The target is the hydrogenase assembly protein HupF, or possibly one domain of it.

Target sequence: MCLAIPAQVQEFLEDYLIIADFGRGVKREVSIALLGEELQIGDWILIHTGYAVSKMSPEEAQETLDLWEELWKSEEERNNFLQQS

Its site combines a helical stretch, running from Glu60 to Arg78, with strand residues such as Leu46, His48 and Tyr51 and with loops at the N-terminus and around Leu34.

The binder is a 70-residue minibinder that starts as: SKADEKEAIKIILKAILASILAEIKAIEKILNSNSGGLSDKVRKILKKILKILQKQYDKTAKKLKEAENQ

In silico complex, binder last:
Amino acid sequence: MCLAIPAQVQEFLEDYLIIADFGRGVKREVSIALLGEELQIGDWILIHTGYAVSKMSPEEAQETLDLWEELWKSEEERNNFLQQS
Amino acid sequence: SKADEKEAIKIILKAILASILAEIKAIEKILNSNSGGLSDKVRKILKKILKILQKQYDKTAKKLKEAENQ
């Protein structure tokens, strides 16, 4: 499963590249070539397979991150149950 | 060239849409099957994820339409 992940613009690079901050010390190069709008440092963007596909409000971004964390915790619980059987 | 770049953008957007659609269909299959061991909590989480993926699909499809009109 390849879920799109919210991240924040941290730094503008050359051409259509930026450094996006995924939190927890994870920073990666991301292409903004698909966006047709201006970005500022700190803006939330939705990233799919190395491309920013849309801008997000901070509220949208946090809701999505919380949901991904819930999914991760639920899969962890399911895996632990299966290992006990 | 600019024409090649516009075509590449459309190809990438189509690939992203295909990926999102595949995720949506996988989740729908899980939710529609008679699951053994899938808790109500996990079902609720998957339904929320499905709503988010639909929104992501719609936003990305709009970008593809804009790229096709340029």

All structures and binding outcomes here are computed rather than measured. The starting design, which has no reliable placement on the target, is the first running best. Every substitution is in the binder, and each design is built on the running best and compared with it.

Is Lys63Leu deleterious to binding of the target?

Result: No, it is predicted to be neutral. Trading a charge for a hydrophobic side chain in the binder's second helix leaves its placement uncertain, and the starting design stays.

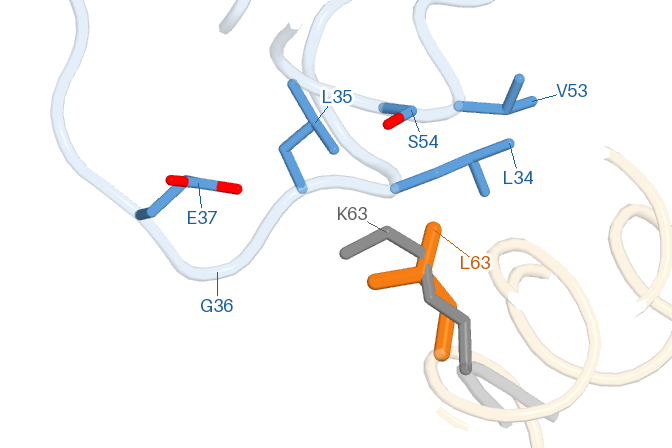
Lys63Leu is shown with target Leu34, Glu37 and Val53, the old side chain in gray, the new in orange and the target's residues in blue. These views use one predicted model apiece and draw its polar contacts as dashes; the text goes by what most predictions agree on, which may be fewer bonds.

How would one characterise the binding outcome of Lys41Phe?

Result: Predicted binding is impaired, so this second-helix aromatic is dropped. Neither version docks reliably, leaving no contacts to explain the loss.

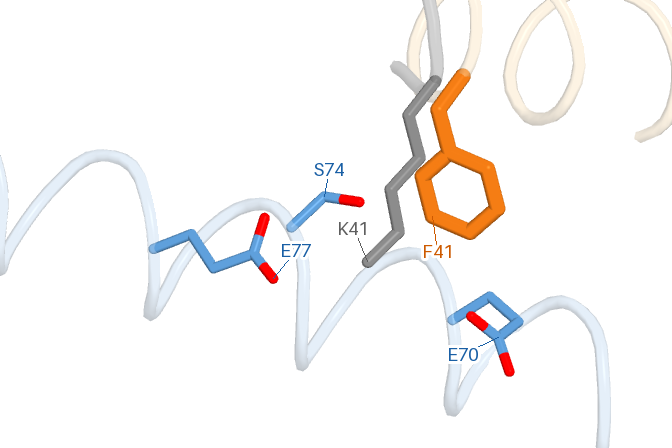
Lys41Phe is shown with target Glu70, Ser74 and Glu77.

Is there any binding benefit from Ile9Val/Val42His/Ile45Asn/Lys48Tyr?

Result: None; the set is a predicted liability and is discarded. It alters both helices without settling the binder's position, and no single substitution can be blamed.

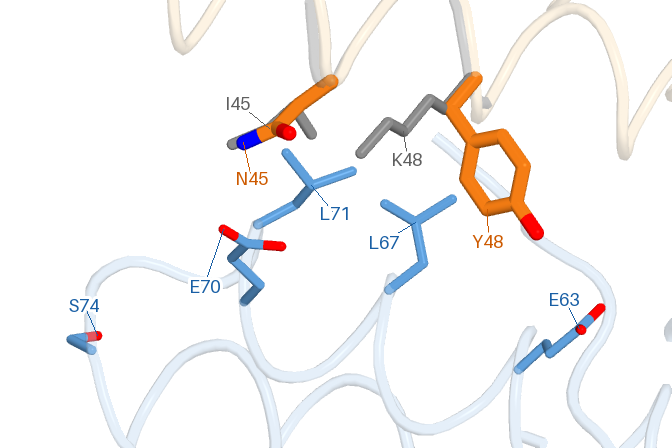
Ile45Asn and Lys48Tyr are shown with target Leu67, Glu70 and Leu71.

Would Lys59Gln likely compromise the binder's hold on the target?

Result: Unlikely; the modelled hold stays about the same. Removing this second-helix charge produces no dependable binding mode, and lysine stays.

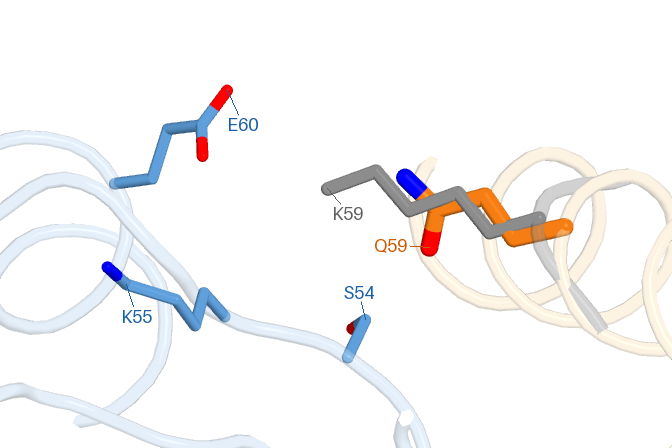
Lys59Gln is shown with target Ser54, Lys55 and Glu60.

Is Ile9Tyr/Gln56Met deleterious to binding?

Result: No, the pair is computed to be neutral. With one change in each helix, the binder still lacks a clear position, and neither is kept.

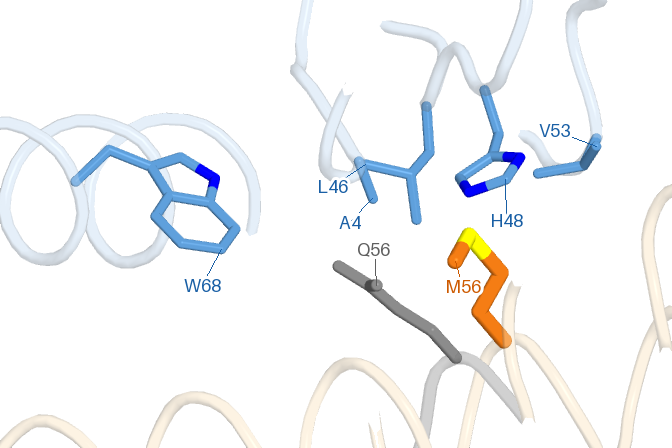
Gln56Met is shown with target Ala4, Leu46 and Trp68.

What is the binding outcome of Ser19Met?

Result: Predicted binding is essentially unchanged. The longer, nonpolar side chain in the first helix leaves docking unresolved, so the starting design remains the running best.

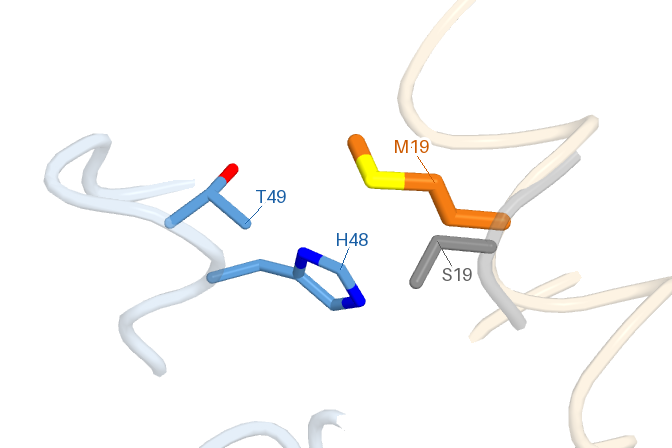
Ser19Met is shown with target His48 and Thr49.

Does Val42Glu bring any binding benefit?

Result: Yes, a predicted benefit, and it is carried forward. The binder now takes a definite position, with Glu42 in its second helix forming a salt bridge to target Arg78 and a hydrogen bond to target Ser74. Valine can make neither, so the carboxylate plausibly anchors the binder at this end of the site.

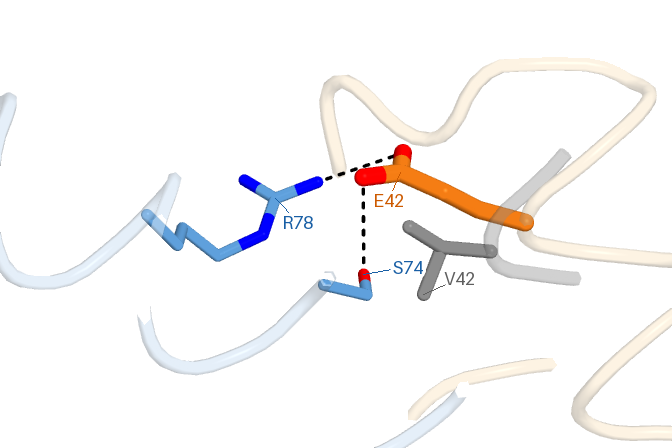
Val42Glu is shown with target Ser74 and Arg78.

Would Ile52Leu/Gln56Trp likely compromise the hold?

Result: Unlikely; the hold is predicted to tighten greatly, and both join the running best. In the second helix, Gln56 lay against target Leu46 alone, whereas Trp56 also reaches Ala4, Thr64 and Trp68. Binder Leu52 keeps isoleucine's contact with target Trp68 and adds Thr64, while binder Lys55 gains a salt bridge to target Glu60. The broad indole ring seems suited to this largely nonpolar patch, though the two substitutions' contributions cannot be separated.

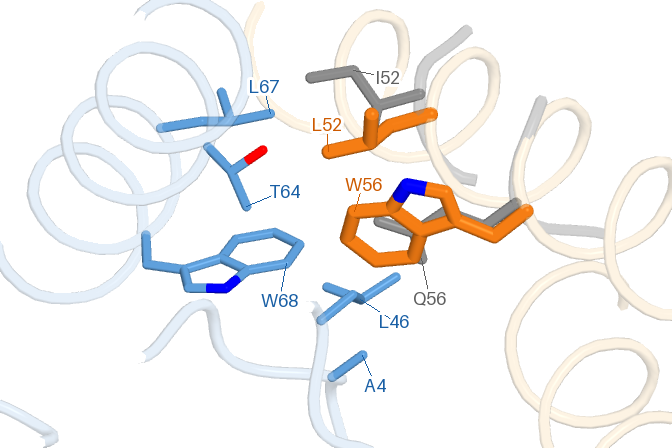
Gln56Trp and Ile52Leu are shown with target Ala4, Leu46, Thr64 and Trp68.

Is Ile20Phe deleterious to binding?

Result: No; it is predicted to be advantageous and is kept. Ile20, in the first helix, only grazed target His48, while Phe20 rests against both His48 and Ala4, probably because the ring offers more reach and surface. Elsewhere, binder Leu52 shifts from target Trp68 to Leu67, binder Ile16 leaves target His48, and binder Lys63 loses its hydrogen bond to the backbone of target Leu35.

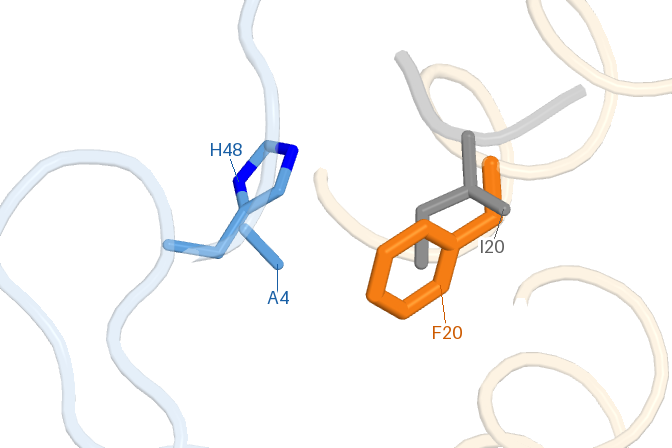
Ile20Phe is shown with target Ala4 and His48.

How would one characterise binding after Ile49Met?

Result: Modelled binding is about the same, and the running best stands. Both side chains reach from the second helix to target Leu67, Trp68 and Leu71, suggesting that this hydrophobic patch accepts either shape.

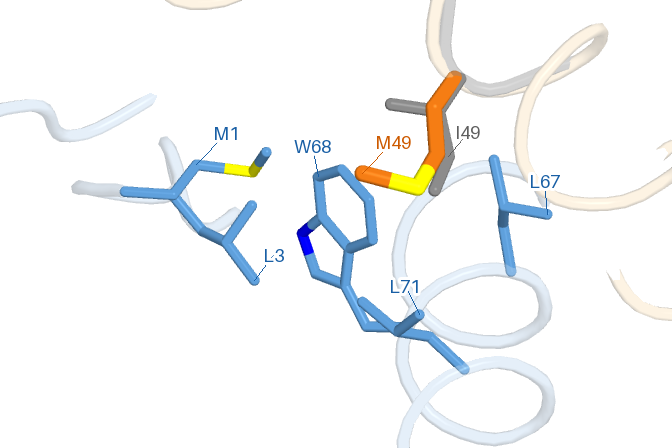
Ile49Met is shown with target Leu67, Trp68 and Leu71.

Is there any binding benefit from Leu13Val/Glu23Val/Glu42Gln/Ile49Val?

Result: None; the set is a large predicted liability and is dropped. Uncharged Gln42 loses the salt bridge to target Arg78, and the backbone of binder Gly37 loses its hydrogen bond to that arginine. The shorter Val49 no longer reaches target Leu71, and binder Trp56 exchanges target Ala4 and Thr64 for Ser54 and Met56. Val13 still meets target Leu34, while Val23 keeps target Met1 and adds Leu3. The lost charge pair and altered packing are plausible causes, but neither is isolated.

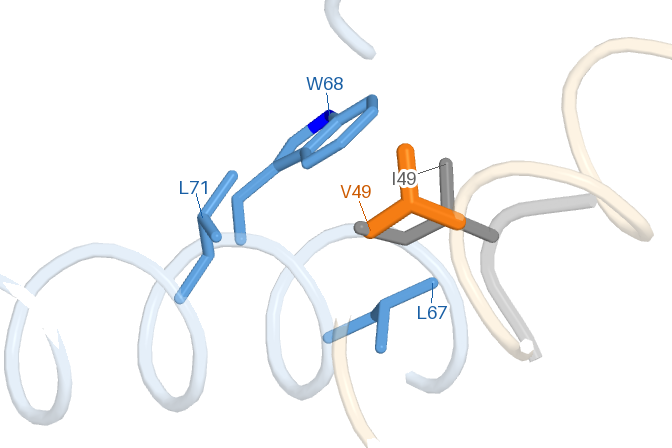
Ile49Val is shown with target Leu67, Trp68 and Leu71.

Would Ile12Trp likely compromise the hold?

Result: Yes, the predicted hold weakens, so isoleucine stays. Either first-helix residue sits against target Leu34 and Tyr51, and binder Lys63 even gains a hydrogen bond to the backbone of target Leu35 and a salt bridge to target Glu37. The contacts do not explain the loss, though tryptophan may be too bulky here.

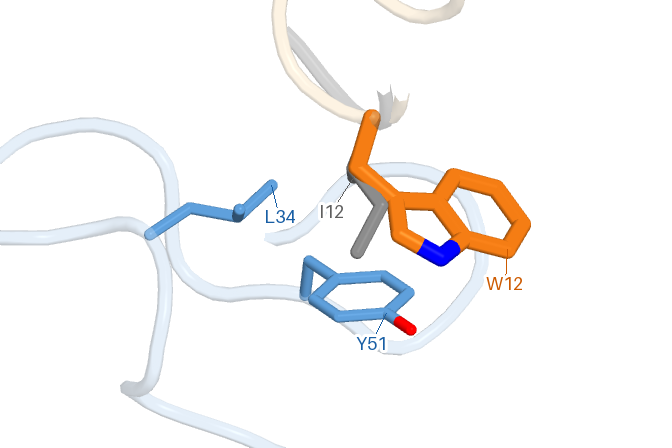
Ile12Trp is shown with target Leu34 and Tyr51.

Is Ile12Gly/Ser19Asn/Phe20His/Glu23Tyr deleterious to binding?

Result: Yes, it is predicted to be strongly deleterious and is discarded. Gly12 loses target Tyr51 and only brushes Leu34, while His20 loses target Ala4 and scarcely meets His48. Binder Leu13, Gly37 and Ile45 also lose contacts. On the other side, Asn19 keeps the hydrogen bond to target His48 and adds packing, Tyr23 extends from target Met1 to Cys2 and Leu3, and binder Lys59 and Lys63 gain salt bridges. Lost nonpolar packing may outweigh those gains, and glycine may also destabilise the first helix.

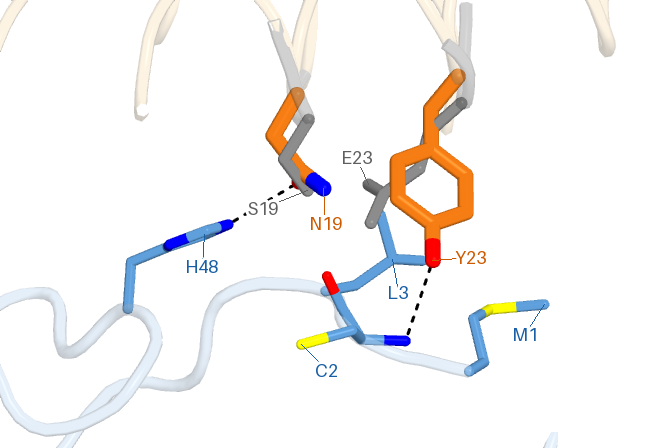
Glu23Tyr and Ser19Asn are shown with target Met1, Cys2, Leu3 and His48.

What is the binding outcome of Ala15Arg/Ser19Met/Ala26Gly/Lys48Arg?

Result: Predicted binding improves, and all four are carried forward. Met19 trades serine's hydrogen bond to target His48 for packing against His48 and Thr49. Binder Arg48 still lies on target Leu67 and adds a salt bridge to Glu70, while binder Trp56 gains a hydrogen bond to target Glu60. Position 15 makes no lasting contact before or after, and Gly26 gives up alanine's faint touch on target Met1. Met19 and Arg48 look the likeliest contributors, although Ser19Met alone was neutral before the binder had a settled position.

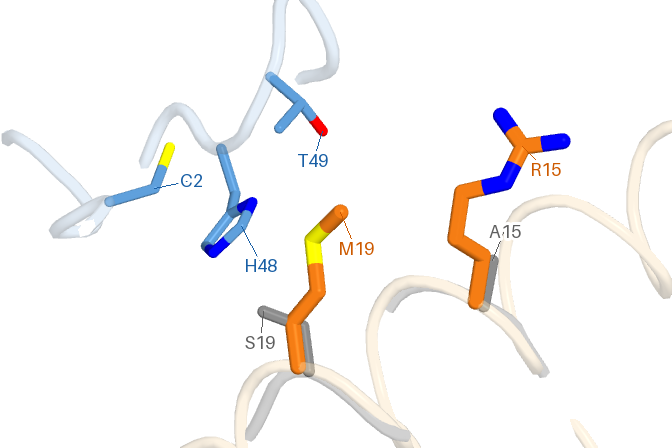
Ser19Met and Ala15Arg are shown with target Cys2, His48 and Thr49.

Does Ile49Met/Leu52Asn/Leu53Tyr/Lys63Arg bring any binding benefit?

Result: Yes, a predicted benefit, making this the running best. Tyr53 reaches target Trp68, where leucine had no stable contact. Asn52 exchanges packing on target Thr64 and Leu67 for a hydrogen bond to target Glu63, which also gains a salt bridge from binder Arg48. Binder Arg63 hydrogen-bonds to the backbone of target Leu34, in a loop that lysine only skimmed. Met49 keeps the same partners and was neutral alone, so the gain probably comes from among the other substitutions.

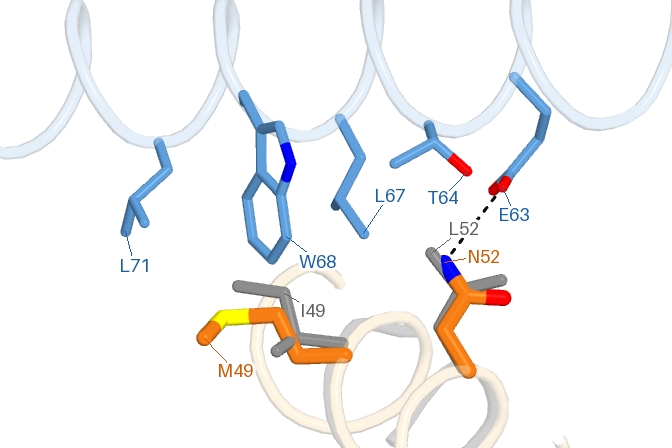
Ile49Met and Leu52Asn are shown with target Glu63, Leu67, Trp68 and Leu71.

Would Ile9Val/Leu13Met/Phe20Leu/Arg48Ala likely compromise the hold?

Result: Yes, the predicted hold weakens severely, and the set is rejected. The binder no longer docks reliably. Beforehand, Ile9 and Leu13 covered target Leu34, Phe20 met target His48, and Arg48 lay on target Leu67 while pairing with Glu63 and Glu70. Disturbing both helices at once may remove too much support.

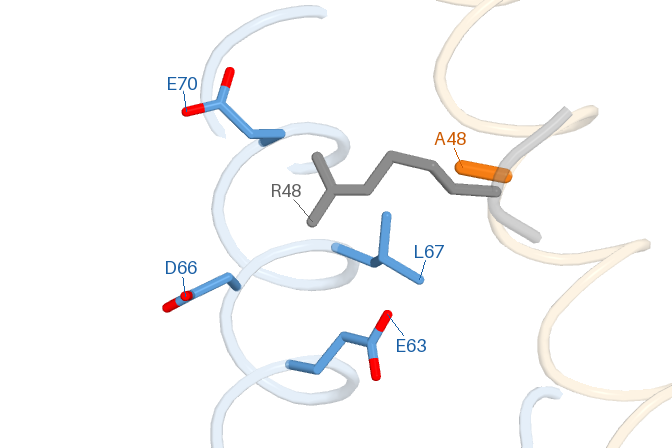
Arg48Ala is shown with target Glu63, Asp66, Leu67 and Glu70.

Is Glu42Asn/Lys55Pro deleterious to binding?

Result: Yes, it is computed to be highly deleterious, and neither substitution is kept. Asn42 hydrogen-bonds to target Ser74 but loses the salt bridge to Arg78, whose bond to binder Gly37 also disappears. Pro55 forfeits the salt bridge to target Glu60, and proline tends to disrupt helices. Either change, or both, could be responsible.

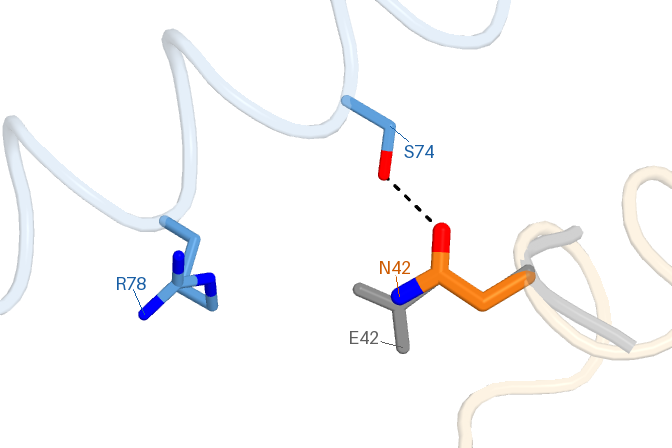
Glu42Asn is shown with target Ser74 and Arg78.

The overall best is the design completed by Ile49Met/Leu52Asn/Leu53Tyr/Lys63Arg, which also carries Val42Glu, Gln56Trp, Ile20Phe and Ala15Arg/Ser19Met/Ala26Gly/Lys48Arg. It has a confidently modelled interface and is predicted to bind far better than the start.

Final sequence: SKADEKEAIKIILKRILAMFLAEIKGIEKILNSNSGGLSDKERKILKRMLKNYQKWYDKTAKRLKEAENQ

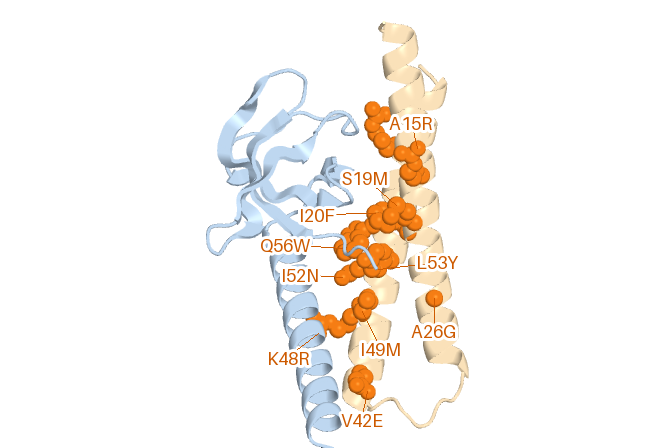
The final complex is shown with the target in pale blue, the binder in pale orange and side chains that differ from the start as orange spheres.

What does this target want from a binder?

The predictions favor a second helix that covers the target's nonpolar surface: Trp56 against target Ala4, Leu46, Thr64 and Trp68, methionine or isoleucine at 49 against target Leu67, Trp68 and Leu71, and Ile45 and Tyr53 alongside. Around these they favor complementary charges, most clearly binder Glu42 for target Arg78, with binder Arg48 for target Glu63 and Glu70 and binder Lys55 for target Glu60. Binder Asn52 and Arg63 add hydrogen bonds. On the first helix, they favor aliphatic residues at 9, 12 and 13 around target Leu34, Ile16 on target Val53, and Met19 and aromatic Phe20 against target His48.

They disfavor tryptophan at binder position 12 and, in the starting design, phenylalanine at 41. On evidence from combined substitutions only, they also caution against removing the charge at 42 or 48, shrinking the side chains at 12, 20 or 49, and placing proline at 55.